Side-chain swaps in a minibinder against a Fido domain protein

A tyrosine on one of the target's helices marks this site, lying beside a largely nonpolar loop. The target is a Fido domain-containing protein from Gammaproteobacteria, and the binder has 67 residues. Nothing here is measured: every structure and every effect on binding is a computed prediction.

Target sequence: MTELVRRNMMAGYRMVDDALASGLDPFEVGHSQWLLELNTCVLCGQDLERRSEFSMHIASTERHFYEQDGAGIGGLMEWLAHHREEKVWFRAAGVYVYILSRPQLFLEGNHRTGSLIMSYLLAREGQPPFVLSVDNAKAYFDPSTLVKDSRKHSLGMLFTMPKVKKRLARLLKGNGGPEYLVPAA

Starting binder: MYFNLSDLDGETRDAFAEALVAQAKIAKEELGDPLSDETLKEIAEQVKKSRTFAEAAEGIFDILEKQ

A model of the two together, with the target as the first chain:
Amino acid sequence: MTELVRRNMMAGYRMVDDALASGLDPFEVGHSQWLLELNTCVLCGQDLERRSEFSMHIASTERHFYEQDGAGIGGLMEWLAHHREEKVWFRAAGVYVYILSRPQLFLEGNHRTGSLIMSYLLAREGQPPFVLSVDNAKAYFDPSTLVKDSRKHSLGMLFTMPKVKKRLARLLKGNGGPEYLVPAA
Amino acid sequence: MYFNLSDLDGETRDAFAEALVAQAKIAKEELGDPLSDETLKEIAEQVKKSRTFAEAAEGIFDILEKQ
């Protein structure tokens, strides 16, 4: 992991800490801008000069995020609403699969941003956050490469992604610890 | 408010650290690069002393980069 990528990821983890402390739920209506800011943070960090240089990319990402036909943030919120009764590891895994499958939620940084979103979801329910470097995340989620090649609502998504989701959920849960590490909010 | 890592009592912090260590162990085993018991202990100690998720993550990345 390059020093720039590492620095930007640390800024992303600080955003997760802040959201957990304040009780922010980015999947409530009116709060999804936090997800876009997390993606900008992953790509640019807190560097105002770099953000200015990338302003057009940031604007294009926002349009992509909101304006994807049935597949952007609206689709993710709908997916979460239909899966709210699943255990947190399965919901986090499903969110990751949604973010990476085509069309991806963001224009760039979907692996890194998706890892931070999984960490947020896990941590807010008192589970250990997901901590991997970008390089480890790609190798660790070999099925995530298949997800990137799969289109939402395709036959590949129907038959392959339930297995990918289950494997990812088991890895997020791990073999350790009591099921209830911290009382849920 | 959901929680702050710094608010966990000692027994709960120990359990949280052990759960995160278990996750990291499985992750590295899946990559074919298993962690030593010494490295797993270092990760646990890092989590126990961290006040925020970002502090924990930074320390864990440092430990893993040494591998």

That tyrosine is Tyr13. At the start, binder helix 3 covers it with Ala54, Ala57 and Phe61, while binder helix 1 runs along the target's Pro128 to Phe130 toward its Tyr140. Each design is made from the running best, and its swaps are carried forward only if it ranks higher.

Design 1 is A27Q, and computed binding goes down. Ala27, in binder helix 1, only grazes target Leu132 and Tyr140, whereas the glutamine lies against target Phe130. A long polar side chain may be a poor match for these mostly nonpolar neighbours.

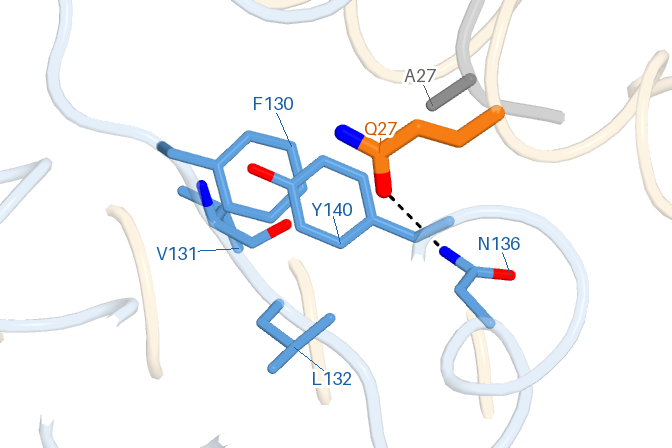
A27Q, with the old side chain in gray, the new one in orange, and target residues including Phe130, Leu132 and Tyr140 in blue. In every panel, a dashed line is a polar contact in that particular model; the discussion ignores those that don't recur across predictions.

Design 2, K28Q/F53Y, gives a large predicted loss. Binder Lys28 in helix 1 hardly reaches target Asn136, while binder Phe53 in helix 3 rests on target Pro129 and hydrogen-bonds through its backbone to target Asp17. The variant cannot be placed reliably, so its contacts offer no explanation.

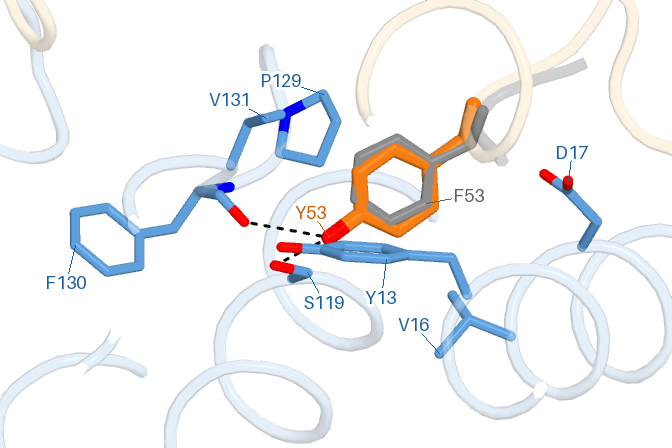
F53Y among target Tyr13, Asp17, Ser119 and Pro129.

Design 3, D7E, ranks higher. Asp7, in the binder's N-terminal loop, has no lasting partner on the target. Glutamate keeps the charge, reaches one carbon farther and just brushes target Val182. A few contacts disappear elsewhere, so the interface does not readily explain the gain. D7E joins the running best.

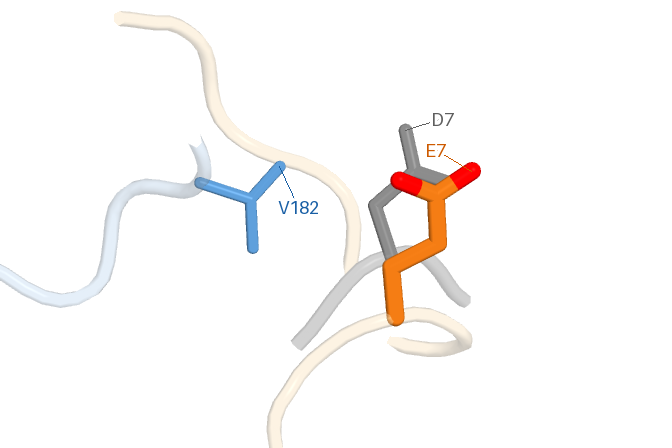
D7E beside target Val182.

Design 4, A15Y/L20W, is predicted to bind much more weakly. In binder helix 1, Ala15 sits against target Tyr180 and hydrogen-bonds to it through the backbone; the new tyrosine turns instead to target Gln127 and Pro128. Binder Leu20 touches target Pro128, while the tryptophan meets target Pro129 and Val131 and bonds to the Pro129 backbone. The binder shifts, suggesting that the added bulk does not fit the earlier arrangement.

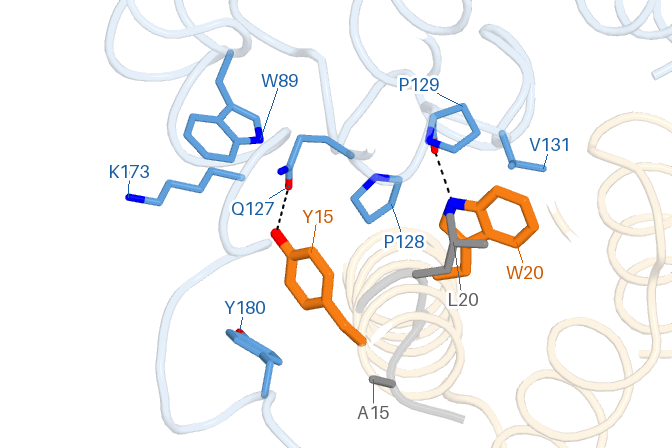
A15Y/L20W with target Gln127, Pro128, Pro129, Val131 and Tyr180.

With design 5, A24I/A27V, computed binding goes up. Binder Ala24 in helix 1 has no consistent contact, but isoleucine reaches target Leu132. Valine at binder position 27 keeps the alanine's current contacts with target Tyr140 and Leu171 and adds Leu132. Branched nonpolar side chains plausibly fill this space better than alanine or the earlier glutamine, though neither swap is tested alone. Both are carried forward.

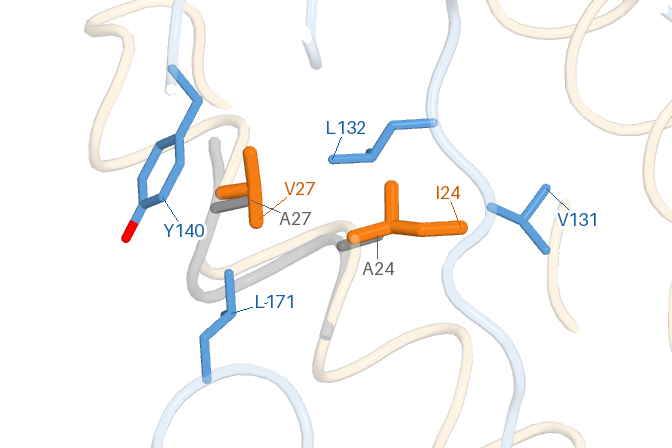
A24I/A27V with target Val131, Leu132, Tyr140 and Leu171.

Design 6, L8T/F61L, is expected to reduce affinity. Binder Leu8 leans from its loop onto target Tyr180, a contact that threonine gives up. In helix 3, binder Phe61 spans target Met1, Met10, Tyr13, Leu132 and Ser133, while leucine reaches only Val131 and Ser133. Both swaps remove nonpolar surface, and either could be responsible.

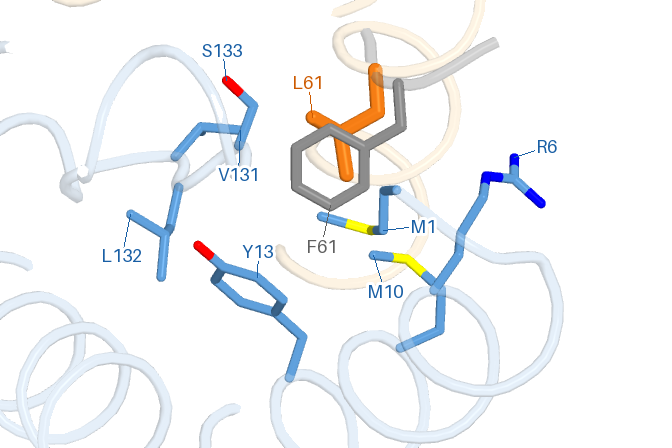
F61L with target Met1, Met10, Tyr13 and Val131 to Ser133.

Design 7, M1L/D62E, ranks far lower. Binder Met1 lies along target Leu181, Val182 and Pro183, and binder Asp62 in helix 3 forms a salt bridge with target Arg6. Both swaps are chemically mild, yet no dependable arrangement of the complex emerges, and the cause remains open.

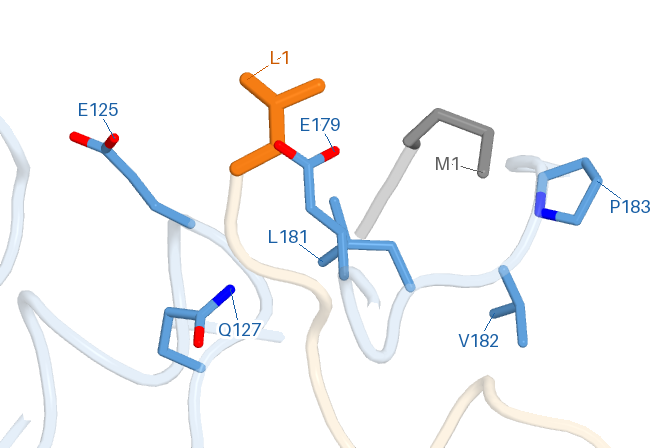
M1L, overlaid on the earlier design's pose, near target Leu181, Val182 and Pro183.

For design 8, T52Y/A54N, computed binding goes down sharply. Binder Thr52, just before helix 3, skims target Asp17. Binder Ala54 nestles against target Tyr13 and Arg14, with its backbone bonded to Asp17. So close an approach may leave no room for larger side chains, although the variant's placement is too uncertain to confirm this.

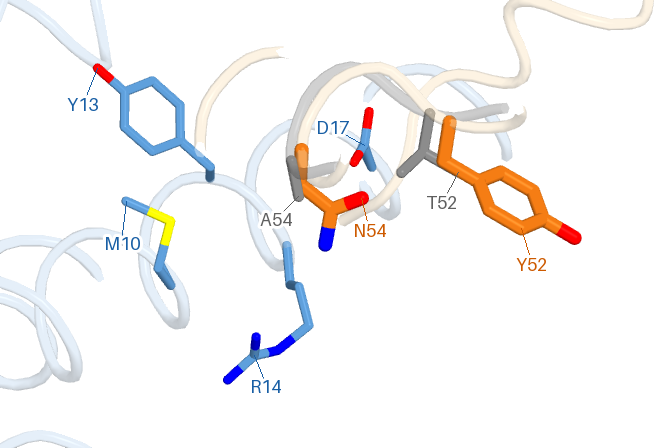
T52Y/A54N, overlaid on the earlier design's pose, with target Tyr13, Arg14 and Asp17.

Design 9, N4D, brings a predicted loss. Asn4 in the binder's N-terminal loop makes glancing contact with target Val182, and aspartate has no steady contact. Binder Met1 also leaves target Leu181 and Val182, and binder Tyr2 loses its backbone hydrogen bond to Val182. The added charge may unsettle the loop, but these lost contacts need not be the cause of the drop.

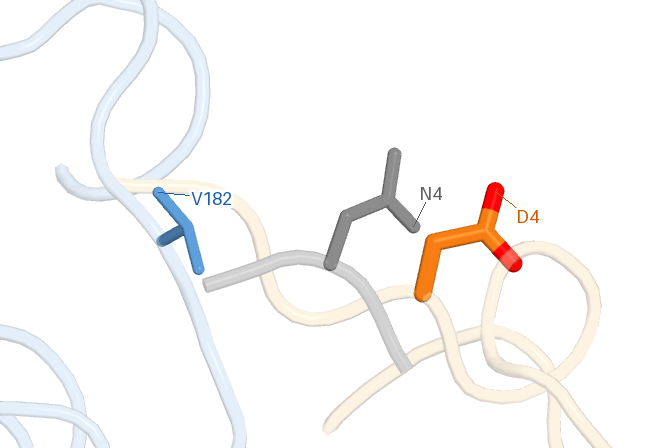
N4D beside target Val182.

Design 10, F16W/F53Y, ranks lower. Tryptophan at binder position 16, in helix 1, keeps target Pro128 and Pro129 but loses Tyr180. Binder Phe53 by now sits among target Tyr13, Val16, Ser119, Pro129 and Val131; tyrosine keeps Pro129 and the backbone bond to Asp17 but moves toward target Leu20 and Ala123. Its hydroxyl may be hard to bury, which would also fit design 2, though both designs carry another swap.

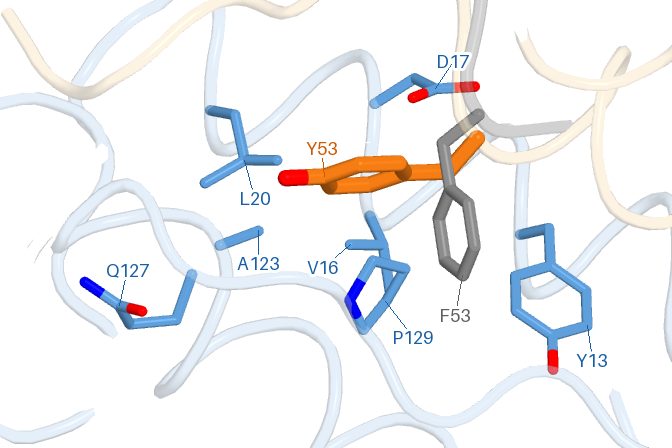
F53Y with target Tyr13, Asp17, Leu20, Ala123 and Pro129.

Design 11, M1Y/F3Y, is predicted to bind more weakly. Binder position 1 trades its packing along target Leu181 to Pro183 for a backbone hydrogen bond with target Gly23. Binder position 3 leaves target Ala123 for Arg124, Leu181 and Val182, hydrogen-bonding to Glu179 and the Arg124 backbone. The new bonds apparently do not pay for the rearranged loop, perhaps because they compete with water.

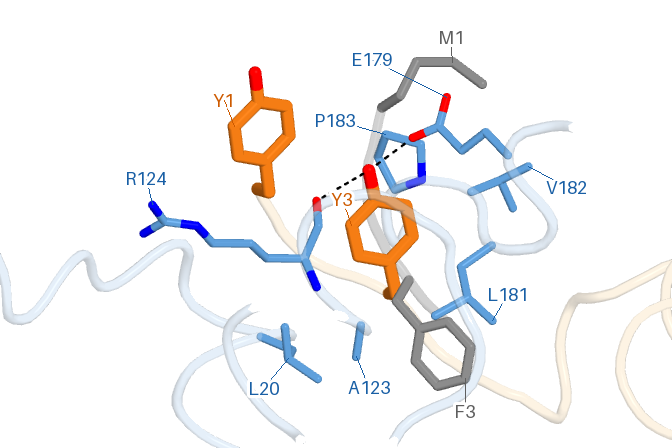
M1Y/F3Y with target Ala123, Arg124, Glu179 and Leu181 to Pro183.

Design 12, A54Q/F61L, produces a large predicted loss. It replaces both the binder's small Ala54 and its broad Phe61, each in contact with target Tyr13, and leaves no trustworthy pose. F61L accompanies a smaller loss in design 6, which hints at crowding at position 54 without isolating it.

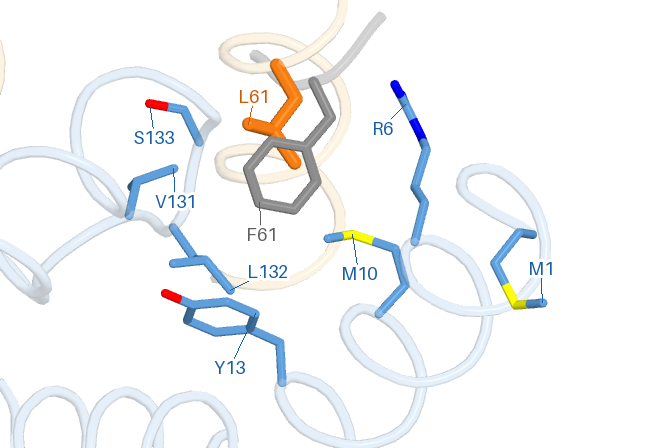
F61L among target Met10, Tyr13, Val131 and Leu132.

Design 13, E7A/A57L, is expected to reduce affinity greatly. In the running best, binder Glu7 rests on target Val182, and binder Ala57 faces target Tyr13 from helix 3. Leucine could wedge the helix away from that ring, and alanine may fall short of Val182. The variant has no well-defined position from which to judge either idea.

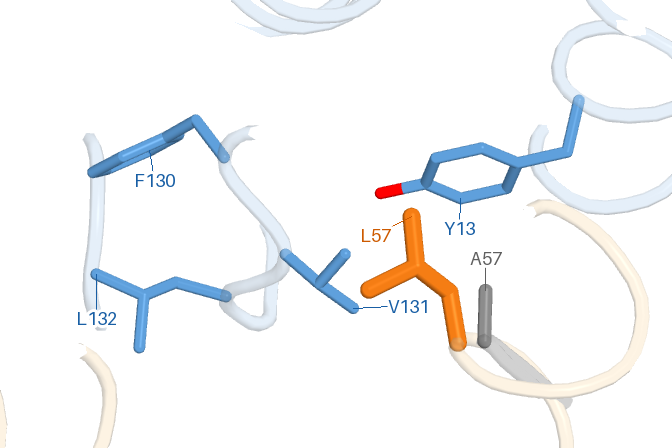
A57L, overlaid on the earlier design's pose, with target Tyr13 and Phe130 to Leu132.

Design 14, F53I, leaves computed binding about unchanged. Isoleucine retains target Tyr13, Pro129 and the backbone bond to Asp17, while giving up Val16, Ser119 and Val131. A nonpolar side chain without a ring therefore seems sufficient. The binder's N-terminal contacts lost in design 9 vanish here too, as helix 1 gains others, so their loss alone does not dictate an outcome. The running best keeps Phe53.

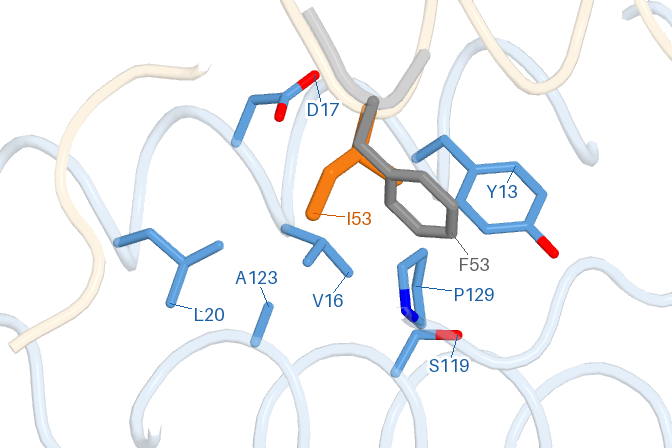
F53I with target Tyr13, Val16, Asp17, Ser119 and Pro129.

Design 15, K28E/F53P, ranks far lower. The first swap reverses a binder charge on the fringe of the interface, near target Asn136. The second removes both the binder's Phe53 ring and the backbone NH that presumably bonds to target Asp17. That makes proline a reasonable suspect, but the swaps are not separated and the variant's pose is unresolved.

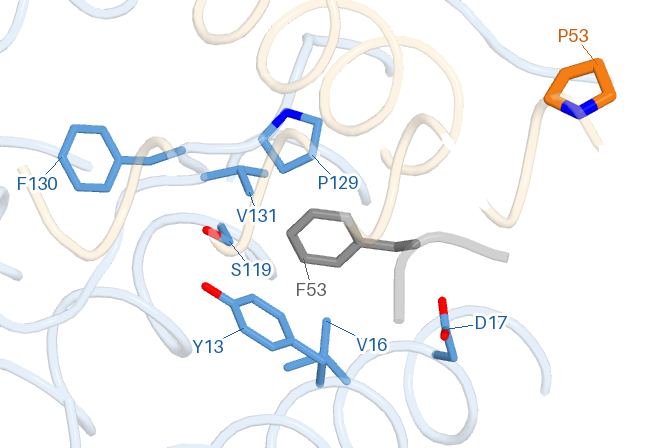
F53P, overlaid on the earlier design's pose, with target Tyr13, Asp17 and Pro129.

Design 16, Y2R, is predicted to bind more tightly. Binder Tyr2 lies over target Val182, Pro183 and Ala184 and pairs backbone to backbone with Val182. Arginine keeps that pairing and the Ala184 contact, and adds a hydrogen bond to the backbone of target Ala21. Its long, hydrogen-donating side chain may help by tying the loop to a second part of the target. Y2R enters the running best.

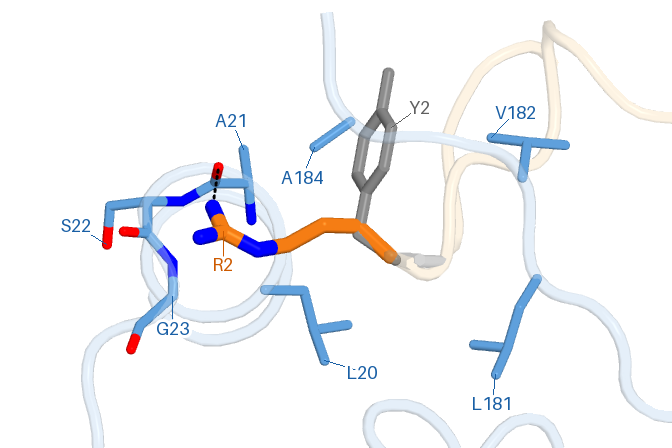
Y2R with target Ala21, Ser22, Val182 and Ala184.

With design 17, M1S/A22N, computed binding goes down. Binder Met1 covers target Leu181 to Pro183, whereas serine only flits past target Leu20, Gly23 and Ala184. Binder Ala22 in helix 1 has no regular partner, and asparagine scarcely reaches target Gly174 and Asn175. Binder Arg2 and Ala15 also lose their backbone bonds to target Val182 and Tyr180, so a looser hold on that segment is a possible cause.

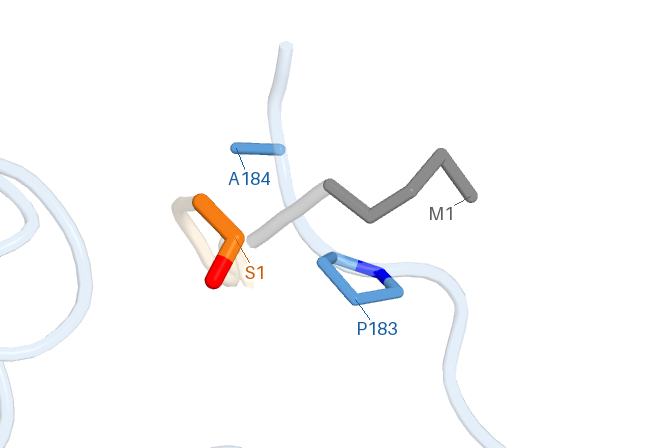
M1S, with the old binder overlaid on the new pose, near target Pro183 and Ala184.

The overall best is design 16, which carries Y2R/D7E/A24I/A27V, ranks far higher than the start and has a confidently predicted interface.

Final binder: MRFNLSELDGETRDAFAEALVAQIKIVKEELGDPLSDETLKEIAEQVKKSRTFAEAAEGIFDILEKQ

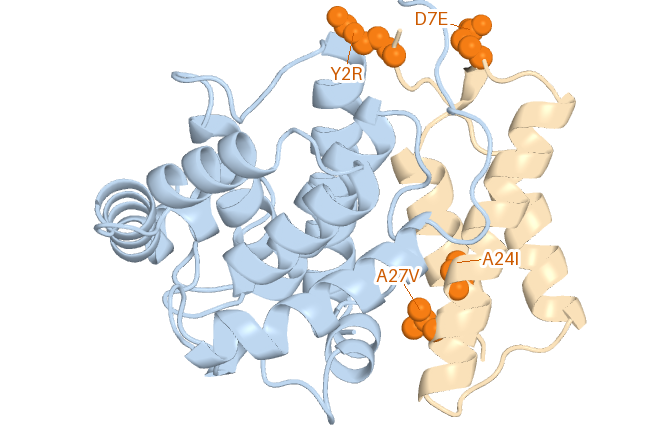
The whole final complex, with the target in pale blue, the binder in pale orange and the side chains that differ from the start as orange spheres.

Around target Tyr13, the predictions favor a close-fitting helix 3 with alanines at binder positions 54 and 57, a broad aromatic ring at 61, and phenylalanine or isoleucine at 53. The backbone at 53 and 54 bonds to target Asp17, and the binder's acidic Glu58, Asp62 and Glu65 pair with target Arg6.

Along helix 1, they favor branched nonpolar residues at binder positions 24 and 27, taken together, near target Leu132. Binder Ala15, Phe16 and Leu20 cover the patch formed by target Tyr180, Pro128 and Pro129, and binder Glu30 pairs with target Arg167. In the binder's N-terminal loop, the preferred set is Met1, Arg2, Asn4 and Glu7, near the target segment around Val182.

The predictions argue directly against glutamine at binder position 27 and aspartate at 4. On the weaker evidence of paired swaps, they also discourage added bulk at 15, 16, 20, 52, 54 and 57, tyrosine or proline at 53, smaller side chains at 8 and 61, and replacing the binder's Met1.